# Shaping a nanobody against a folate pathway kinase

Our target is 2-amino-4-hydroxy-6-hydroxymethyldihydropteridine pyrophosphokinase from Bacteroidota, an enzyme of folate synthesis. The site we are looking at spans a helix, neighboring strands and several loops, mixing hydrophobic side chains with charges of both signs.

Here is the target: MKINQVYLGLGSNLGNRQENLNMARLQISQNVGSIIAQSAIYETAAWGLKEQNDFLNQVICVSTKLQPLEVLAAVLAVELAMGRKRDLKWGARLIDIDVLYYNNEIIQLPELVVPHPFIQERRFVLAPLAEIAGALLHPQLQLSNAQLLEVCADTSEVRKKQ

And here is our starting nanobody: QVQLQESGGGLVQAGGSLRLSCAASGITLSLFDAAWYRQTPGKQRERIAIINIGGDTDYVDSVKGRFTISRDDAKNTMYLQMNSLIPEDTAVYYCNLELRQSLPGRNFWGRGTQVTVSS

Here is the predicted structure of the unmutated complex.
Amino acid sequence: MKINQVYLGLGSNLGNRQENLNMARLQISQNVGSIIAQSAIYETAAWGLKEQNDFLNQVICVSTKLQPLEVLAAVLAVELAMGRKRDLKWGARLIDIDVLYYNNEIIQLPELVVPHPFIQERRFVLAPLAEIAGALLHPQLQLSNAQLLEVCADTSEVRKKQ
Amino acid sequence: QVQLQESGGGLVQAGGSLRLSCAASGITLSLFDAAWYRQTPGKQRERIAIINIGGDTDYVDSVKGRFTISRDDAKNTMYLQMNSLIPEDTAVYYCNLELRQSLPGRNFWGRGTQVTVSS
Repeated sequence: MKINQVYLGLGSNLGNRQENLNMARLQISQNVGSIIAQSAIYETAAWGLKEQNDFLNQVICVSTKLQPLEVLAAVLAVELAMGRKRDLKWGARLIDIDVLYYNNEIIQLPELVVPHPFIQERRFVLAPLAEIAGALLHPQLQLSNAQLLEVCADTSEVRKKQ
Repeated sequence: QVQLQESGGGLVQAGGSLRLSCAASGITLSLFDAAWYRQTPGKQRERIAIINIGGDTDYVDSVKGRFTISRDDAKNTMYLQMNSLIPEDTAVYYCNLELRQSLPGRNFWGRGTQVTVSS
């Protein structure tokens, strides 16, 4: 069986955001695969909504036997399960888990687009991604994550949280 | 290549029932939140029922207790059971699939099916 390298973006802006990231990583390690790298946690401002907390974001690299749509199904199940435990209102969720890269593949399915189409457009993705995979080449854009971060038009403040 | 096909609409007398179906092809239904919308002429399309990938449901007040959304992921089909129909339920009904992760606004729509409830 082939082992695949998958980069996942994690985000949380509700409840205990740090605990949500910790729980998501635990669930991912149990249901997706072994976490072989993880970035620091970064904080970004929410979109001006008065009742929204700022986001905490993290990127992890996972070693898995799952195929692309199986990875998607597994991360969606983690998101749902975490929301059900907290009895959250419809549409709210404790954790967002995005598939950023799957090996060096280009995937364009109705269900899944990889590399994630927002990578080059969002500093909150690129900062943690460049920390653990700065040299990794985006297979479509032919720039490394470090290069993508350097030229990113998103001016949102992103701050490493320690 | 993605197609959503509604069926089961038509003319029904007040107090009657209909079951709408939405068959999906070219897409894996089990990965999506699914919804039914309806639209009357001159008004905006409104979401009346939603079912997430785990089977949890929600409804607008005007249809609670009368309508039931369901999904059969093995058949790649979702349903809307409509009971105790009233003339105000007359509309074009659309099925919708939403992918919460990938792209903003990534939605797939059916072509719609007419439901007409006579008094």

Every structure and outcome you will meet is computed, with binding judged from predicted complexes and never measured. Numbering runs sequentially along each chain, without an antibody scheme. Changes are always to the binder, and each design is built on and compared with the incumbent, the best so far.

## The three binding loops

We begin with Ile27 to Leu in CDR1 and Asn52 to Asp in CDR2, a pair predicted to favor binding. Both positions actually loosen, 27 from the target's Pro110 and Glu111, and 52 from its Trp90. Elsewhere, the binder's Leu103 picks up target His116. These contacts offer little explanation, but both changes go forward.

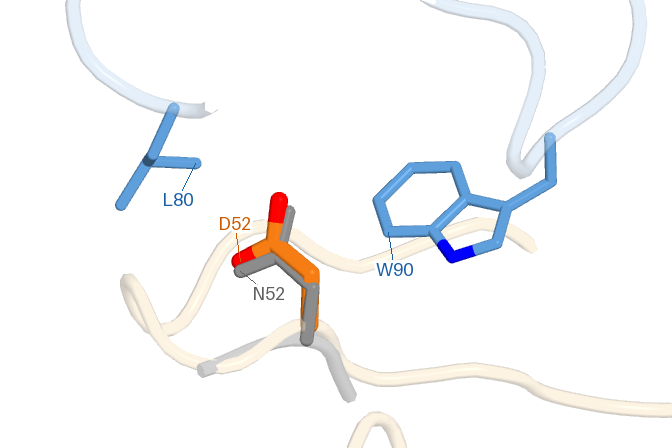
Asn52 to Asp beside target Leu80 and Trp90, with the old side chain gray, the new one orange and target residues blue. In every panel, a dashed line is a polar contact in that particular model; the discussion ignores those that don't recur across predictions.

Modeling suggests that, with Leu27 to Ile, Asp52 to Asn and Gln101 to Arg in CDR3, the binder loses much of its affinity. Gln101 rested on target Leu72 and hydrogen-bonded to the backbone of target Ile97 and Val99. Arginine forms salt bridges with the target's Glu79 and Asp98, but approaches its Arg93, and the pose shifts. Since we also undid both earlier changes, we cannot blame arginine alone.

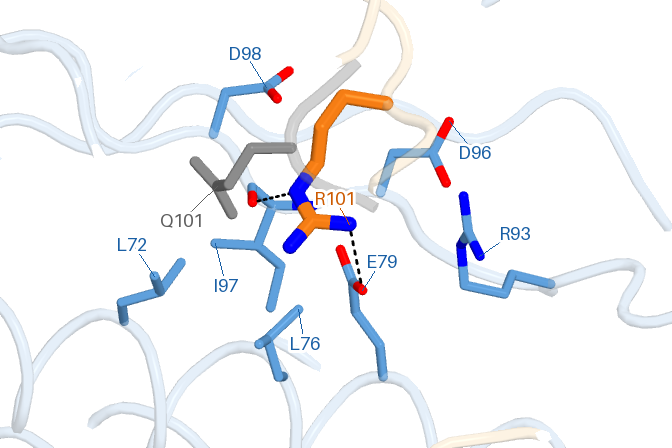
Gln101 to Arg near target Glu79, Arg93 and Asp98, with the old binder laid onto the new pose.

In silico, the Ser102 to Arg variant's affinity is on par with the incumbent's. This CDR3 serine only grazed the target. Arginine lies against the target's Phe55, Asp96 and Phe124, hydrogen-bonds to Asn57 and pairs with Asp98. Perhaps the cost of burying a charge offsets all that contact. We keep serine.

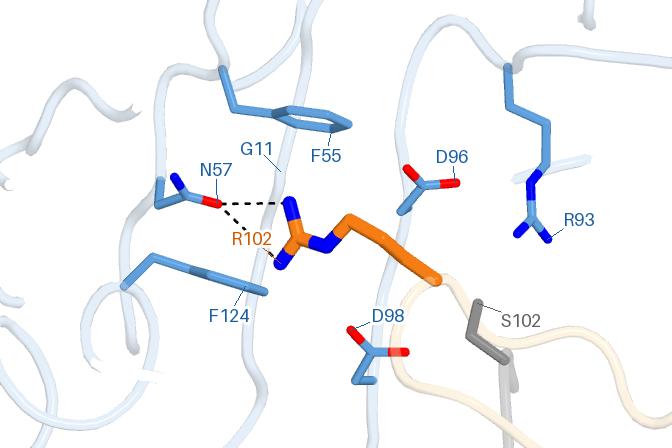
Ser102 to Arg among target Phe55, Asn57, Asp96, Asp98 and Phe124.

Leu31 to Arg in CDR1, with Pro104 to Asp in CDR3, is predicted to strongly disfavor binding. Leucine covered the target's Ala73, Leu76 and Glu111, and proline met its Phe118. Now the model cannot place the binder reliably. A charge against that hydrophobic helix face is a plausible culprit, though the changes are not separated.

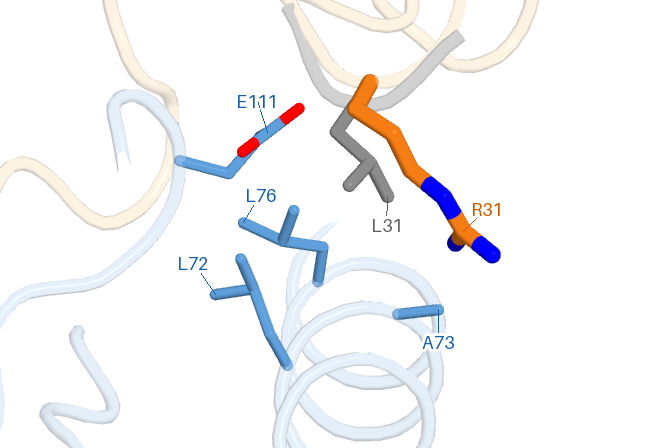
Leu31 to Arg near target Ala73, Leu76 and Glu111, with the variant laid onto the earlier pose.

Modeling suggests that, upon changing Asp56 to Phe in CDR2 and Gln101 to Thr, the binder gains affinity. Aspartate hardly reached target Trp90, whereas phenylalanine leans on target Arg86, a reasonable partner for an aromatic ring. Threonine gives up glutamine's backbone hydrogen bonds. Meanwhile, the binder's Asp33, Arg47 and Ile50 gain contacts with the target loop carrying Leu88 and Trp90, which may account for the benefit. This becomes the incumbent.

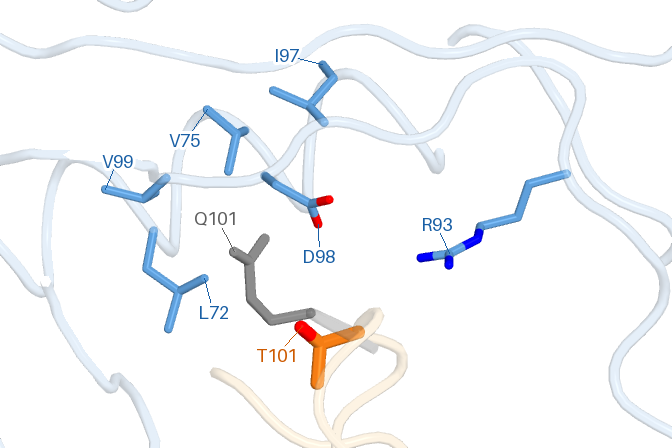
Gln101 to Thr near target Leu72, Arg93, Ile97 and Val99.

With Leu27 to Phe, Leu99 to Tyr and Ser102 to Asp, computed affinity falls far below the incumbent's, and no dependable pose emerges. Ser102 had been hydrogen-bonding to the target's Asp98 and His116, so aspartate could bring acid against acid. The rings may also crowd target Glu111, which Leu99 in CDR3 had rested on.

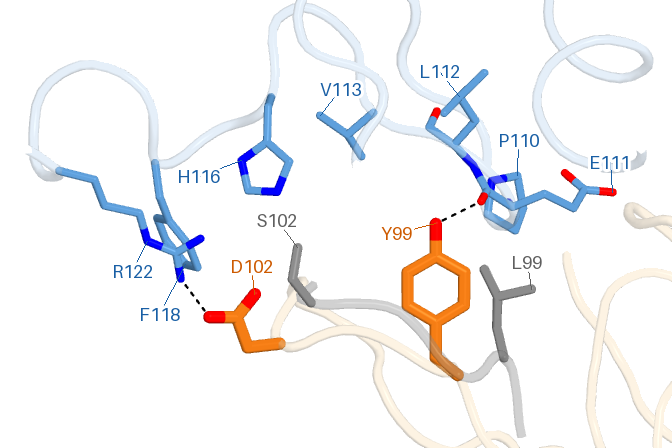
Ser102 to Asp and Leu99 to Tyr, with target Glu111, His116, Phe118 and Arg122.

Leu27 to Lys, together with Asp58 to Met in CDR2, is predicted to weigh heavily against binding. Again we get no trustworthy pose. Leucine only brushed the target's Pro110 and Glu111, and aspartate its Asp87 and Leu88, so lost contacts do not explain this.

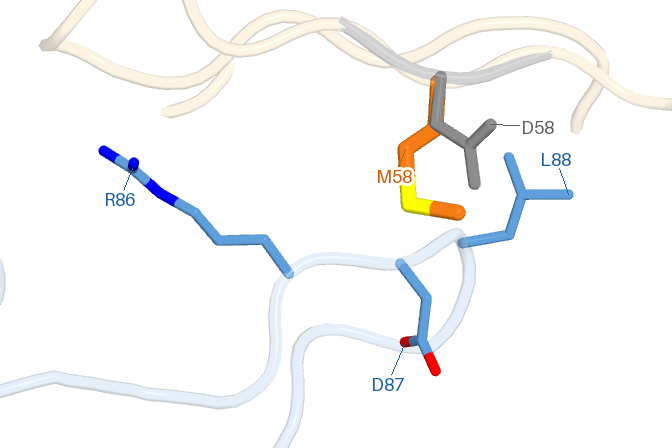
Asp58 to Met beside target Arg86, Asp87 and Leu88, with the variant laid onto the earlier pose.

## CDR3 and the target's strands

Modeling suggests that Thr28 to Ile in CDR1, Ser102 to Arg and Pro104 to Asp together raise affinity. Position 28 loses its side-chain hydrogen bond to target Glu111 but keeps the backbone one. Arg102 again reaches the target's Phe55, Asn57, Asp96 and Phe124, while position 104 trades target Phe118 for His116. The binder's Leu99 and Leu103 also gain hydrophobic partners. Arg102 alone was neutral earlier, so its companions or the new background probably matter. We carry all three forward.

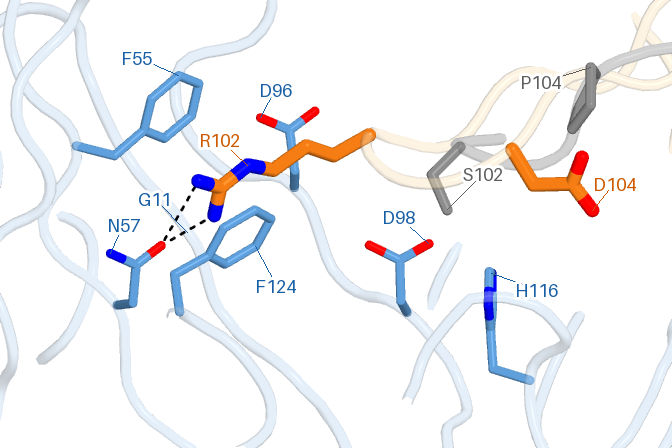
Ser102 to Arg and Pro104 to Asp, with target Phe55, Asn57, Asp96, His116 and Phe124.

In silico, the Thr101 to Arg variant's affinity improves over the incumbent's. Threonine hydrogen-bonded to target Asp98. Arginine reaches farther, forming a salt bridge with the target's helical Glu79 and a hydrogen bond to its Ile97 backbone, despite the nearby Arg93. This is a lone change, so it earns the credit, and we keep it. Recall that Arg101 also featured in a poor design with the same salt bridge: its value seems to depend on the surrounding residues.

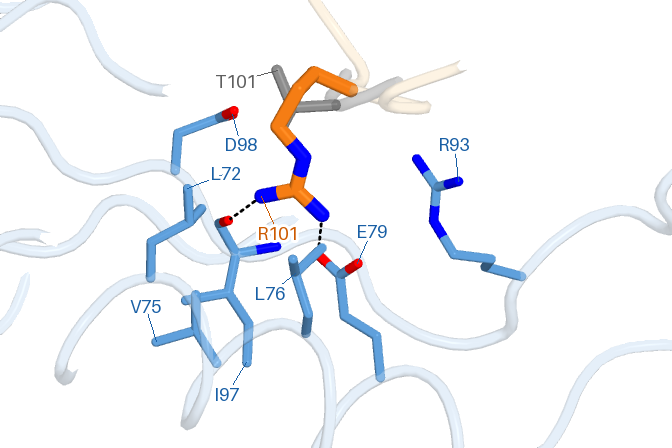
Thr101 to Arg near target Glu79, Arg93, Ile97 and Asp98.

Arg100 to Ser with Arg102 to Lys, both in CDR3, is predicted to strongly disfavor binding. Serine relieves the like-charge proximity to the target's Arg84 and Arg93, but surrenders contact with its Trp90 and Gly91 backbone. Lysine retains only Phe55 among Arg102's target partners. A positive charge by itself may be no substitute for arginine's flat, hydrogen-bonding head.

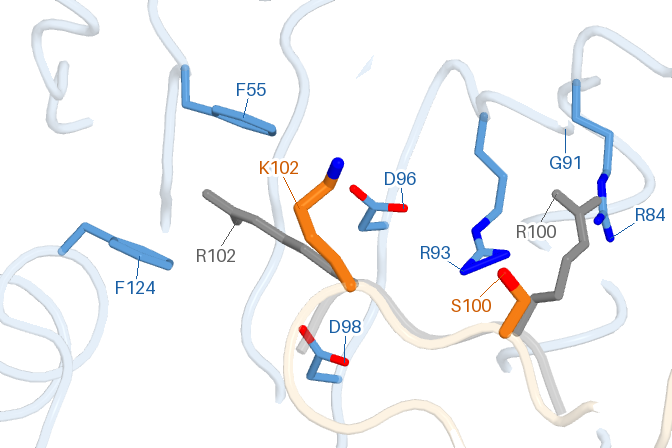
Arg102 to Lys and Arg100 to Ser, with target Phe55, Gly91, Arg93, Asp96 and Phe124.

Modeling suggests that, with Tyr59 to Phe in CDR2, and Asp104 to Ala and Phe108 to Ile in CDR3, the binder loses affinity. Position 59 skims target Leu88 either way. Asp104 hydrogen-bonded to the target's His116 and touched Pro117 and Phe118, of which alanine keeps only the last. Isoleucine lets go of target Pro110. Either loss could contribute.

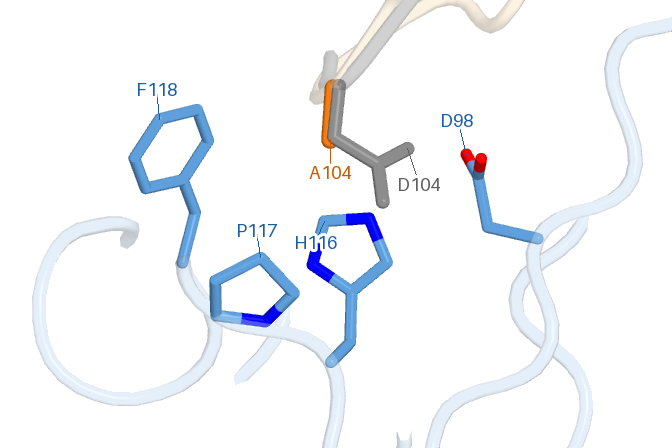
Asp104 to Ala beside target His116, Pro117 and Phe118.

The variant with Asp52 to Asn, Arg100 to Ile and Arg102 to Ser declines sharply in computed affinity. In the incumbent, Asp52 now forms salt bridges with the target's Arg84 and Arg86, which neutral asparagine cannot replace. Isoleucine holds target Trp90 but drops the Gly91 hydrogen bond, and serine is too short for target Phe55 and Phe124. We have weakened three attachments at once and cannot say which matters most.

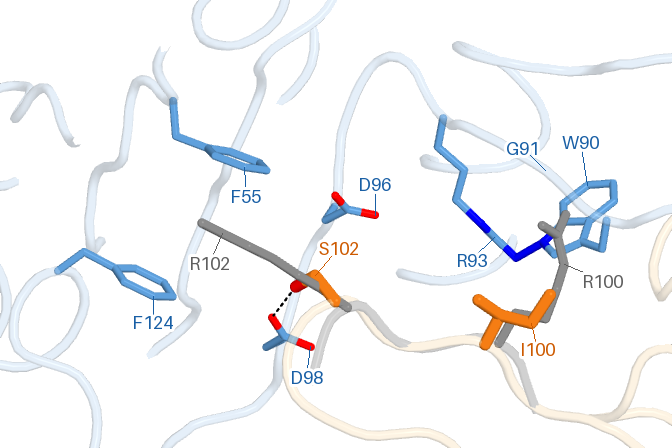
Arg102 to Ser and Arg100 to Ile, with target Phe55, Trp90, Gly91, Asp96 and Phe124.

## The helix face and the flanking loops

Leu31 to Val and Phe32 to Ile, both in CDR1, are predicted to work strongly against binding. Valine keeps the target's Ala73 and Glu111 but misses Leu76, and isoleucine loses phenylalanine's contact with Glu111. Both replacements are hydrophobic, so reach and shape seem to count here.

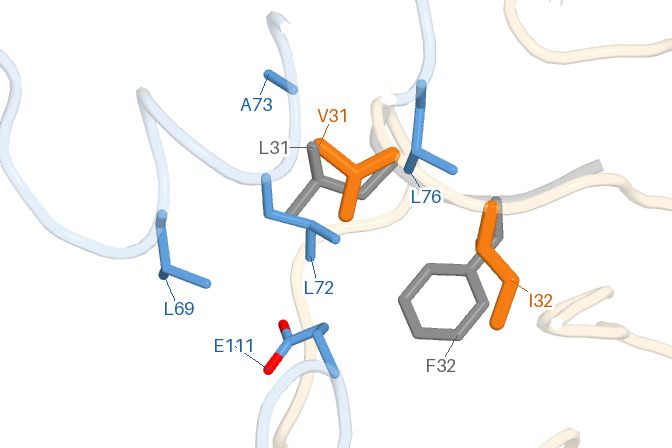
Leu31 to Val and Phe32 to Ile, facing target Ala73, Leu76 and Glu111.

Modeling suggests a large loss of affinity upon changing Ile50 to Val in CDR2, Asp104 to Asn and Phe108 to Met. Valine preserves the contacts with target Leu88 and Trp90. Asparagine, however, loses the hydrogen bond to target His116 and retreats from that loop, and methionine has no stable hold on target Pro110. Once more, 104 and 108 change together, so their effects remain entangled.

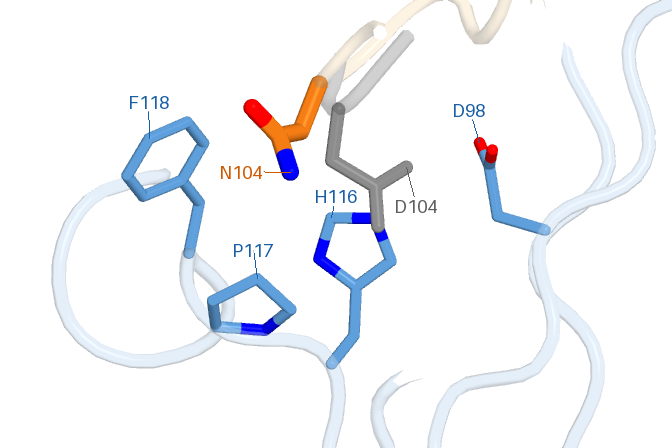
Asp104 to Asn beside target His116, Pro117 and Phe118.

In silico, the Phe56 to Glu variant's affinity matches the incumbent's. The ring's packing against target Arg86 gives way to a glancing contact, with no salt bridge to replace it, while the binder's Asp58 picks up target Trp90. Apparently the ring is dispensable, though Phe56 stays.

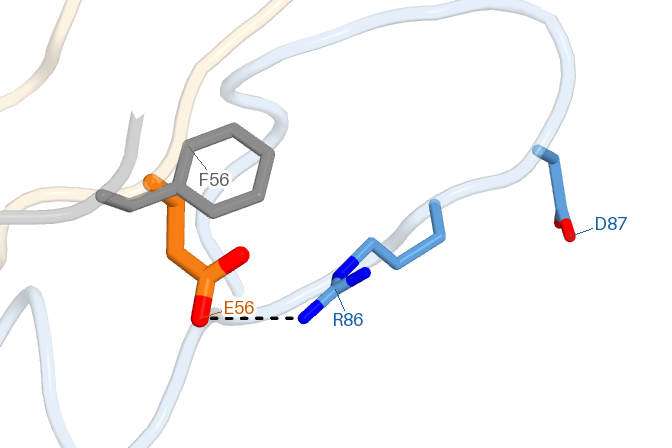
Phe56 to Glu beside target Arg86 and Asp87.

Arg106 to Asn with Phe108 to Arg, late in CDR3, is predicted to strongly disfavor binding, and the pose becomes uncertain. Arg106 hydrogen-bonded to the backbone of target Leu109 and Pro110, while Phe108 rested on that proline. Shortening one and charging the other probably releases this edge of the interface.

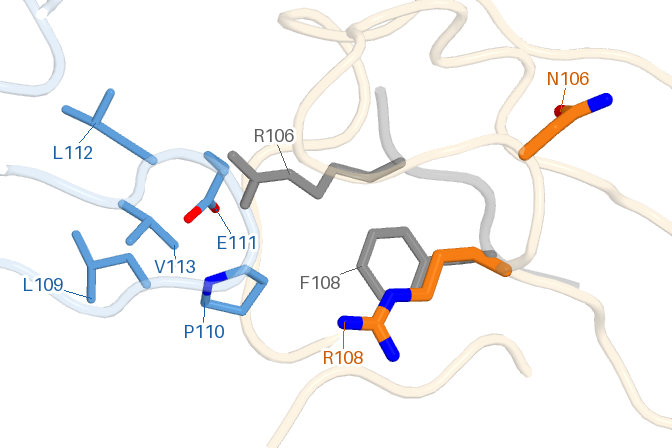
Arg106 to Asn and Phe108 to Arg near target Leu109, Pro110 and Glu111, with the variant laid onto the earlier pose.

Modeling suggests that, with Phe56 to Trp, Leu99 to Tyr and Phe108 to Trp, the binder loses a great deal of affinity. The tryptophans maintain their predecessors' contacts, and Trp56 adds target Asp87. Tyrosine, though, loses target Leu76 and scarcely meets Glu111. Both designs containing Tyr99 fare badly, which makes it a suspect, although neither isolates it.

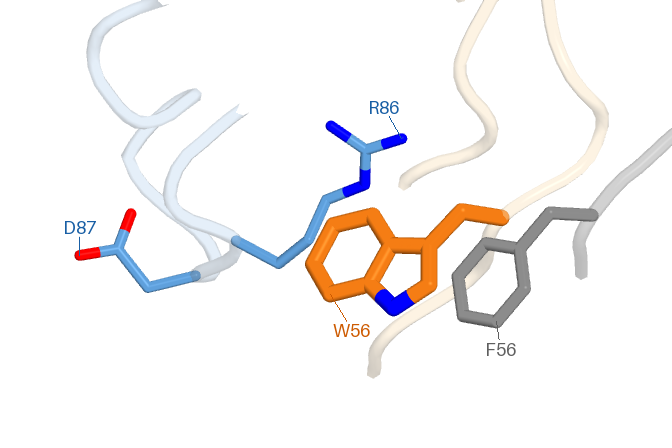
Phe56 to Trp beside target Arg86 and Asp87.

In silico, the Leu99 to Met variant's affinity is level with the incumbent's. Methionine retains the target's Leu76 and Glu111 and adds Leu72, while the binder's Asp52 loses its bridge to target Arg84. A flexible hydrophobic chain seems to fit about as well as leucine, which we keep.

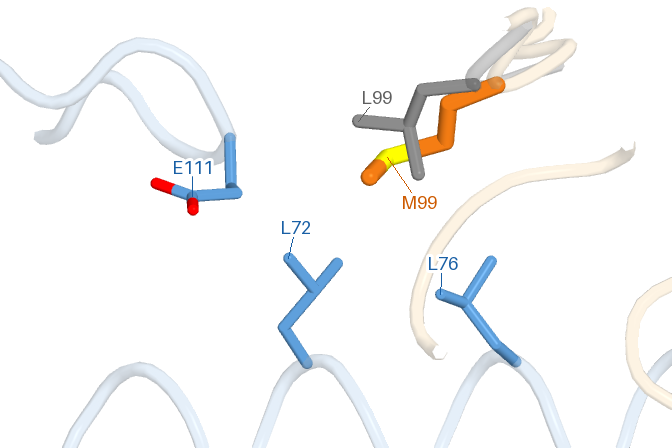
Leu99 to Met among target Leu72, Leu76 and Glu111.

## The whole interface

Our best design is the one that introduced Thr101 to Arg: QVQLQESGGGLVQAGGSLRLSCAASGLILSLFDAAWYRQTPGKQRERIAIIDIGGFTDYVDSVKGRFTISRDDAKNTMYLQMNSLIPEDTAVYYCNLELRRRLDGRNFWGRGTQVTVSS

Relative to the start, it carries Ile27 to Leu, Thr28 to Ile, Asn52 to Asp, Asp56 to Phe, Gln101 to Arg, Ser102 to Arg and Pro104 to Asp. It is predicted to bind far better, with a confidently modeled interface.

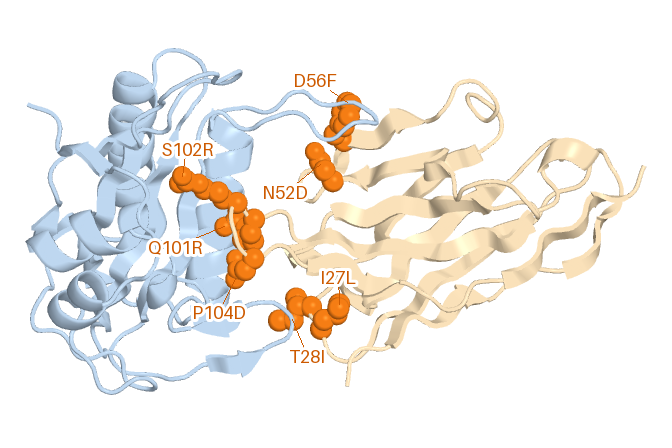
The whole final complex, target pale blue and binder pale orange, with side chains that differ from the start as orange spheres.

So what does this target want? In CDR3, the predictions favor arginine at 101, reaching the target's Glu79, provided the rest of the binder supports it. That is our only gain traced to a single change, so the remaining advice is less certain. They also favor Arg100 against target Trp90, Arg102 against target Phe55 and Phe124, and Asp104 at target His116.

On the target's helix, they favor leucine at binder position 31 and leucine or methionine at 99. Its Pro110 and Glu111 suit the binder's Phe32, Arg106 and Phe108. Its Arg84 and Arg86 suit an acid at 52, while 56 accepts either phenylalanine or glutamate.

The predictions discourage charging or shrinking position 31, placing tyrosine at 99, replacing the arginines at 100 and 102, and giving up Phe108. Above all, they favor judging each change in its setting, because a new salt bridge or a broader contact does not by itself make a better design.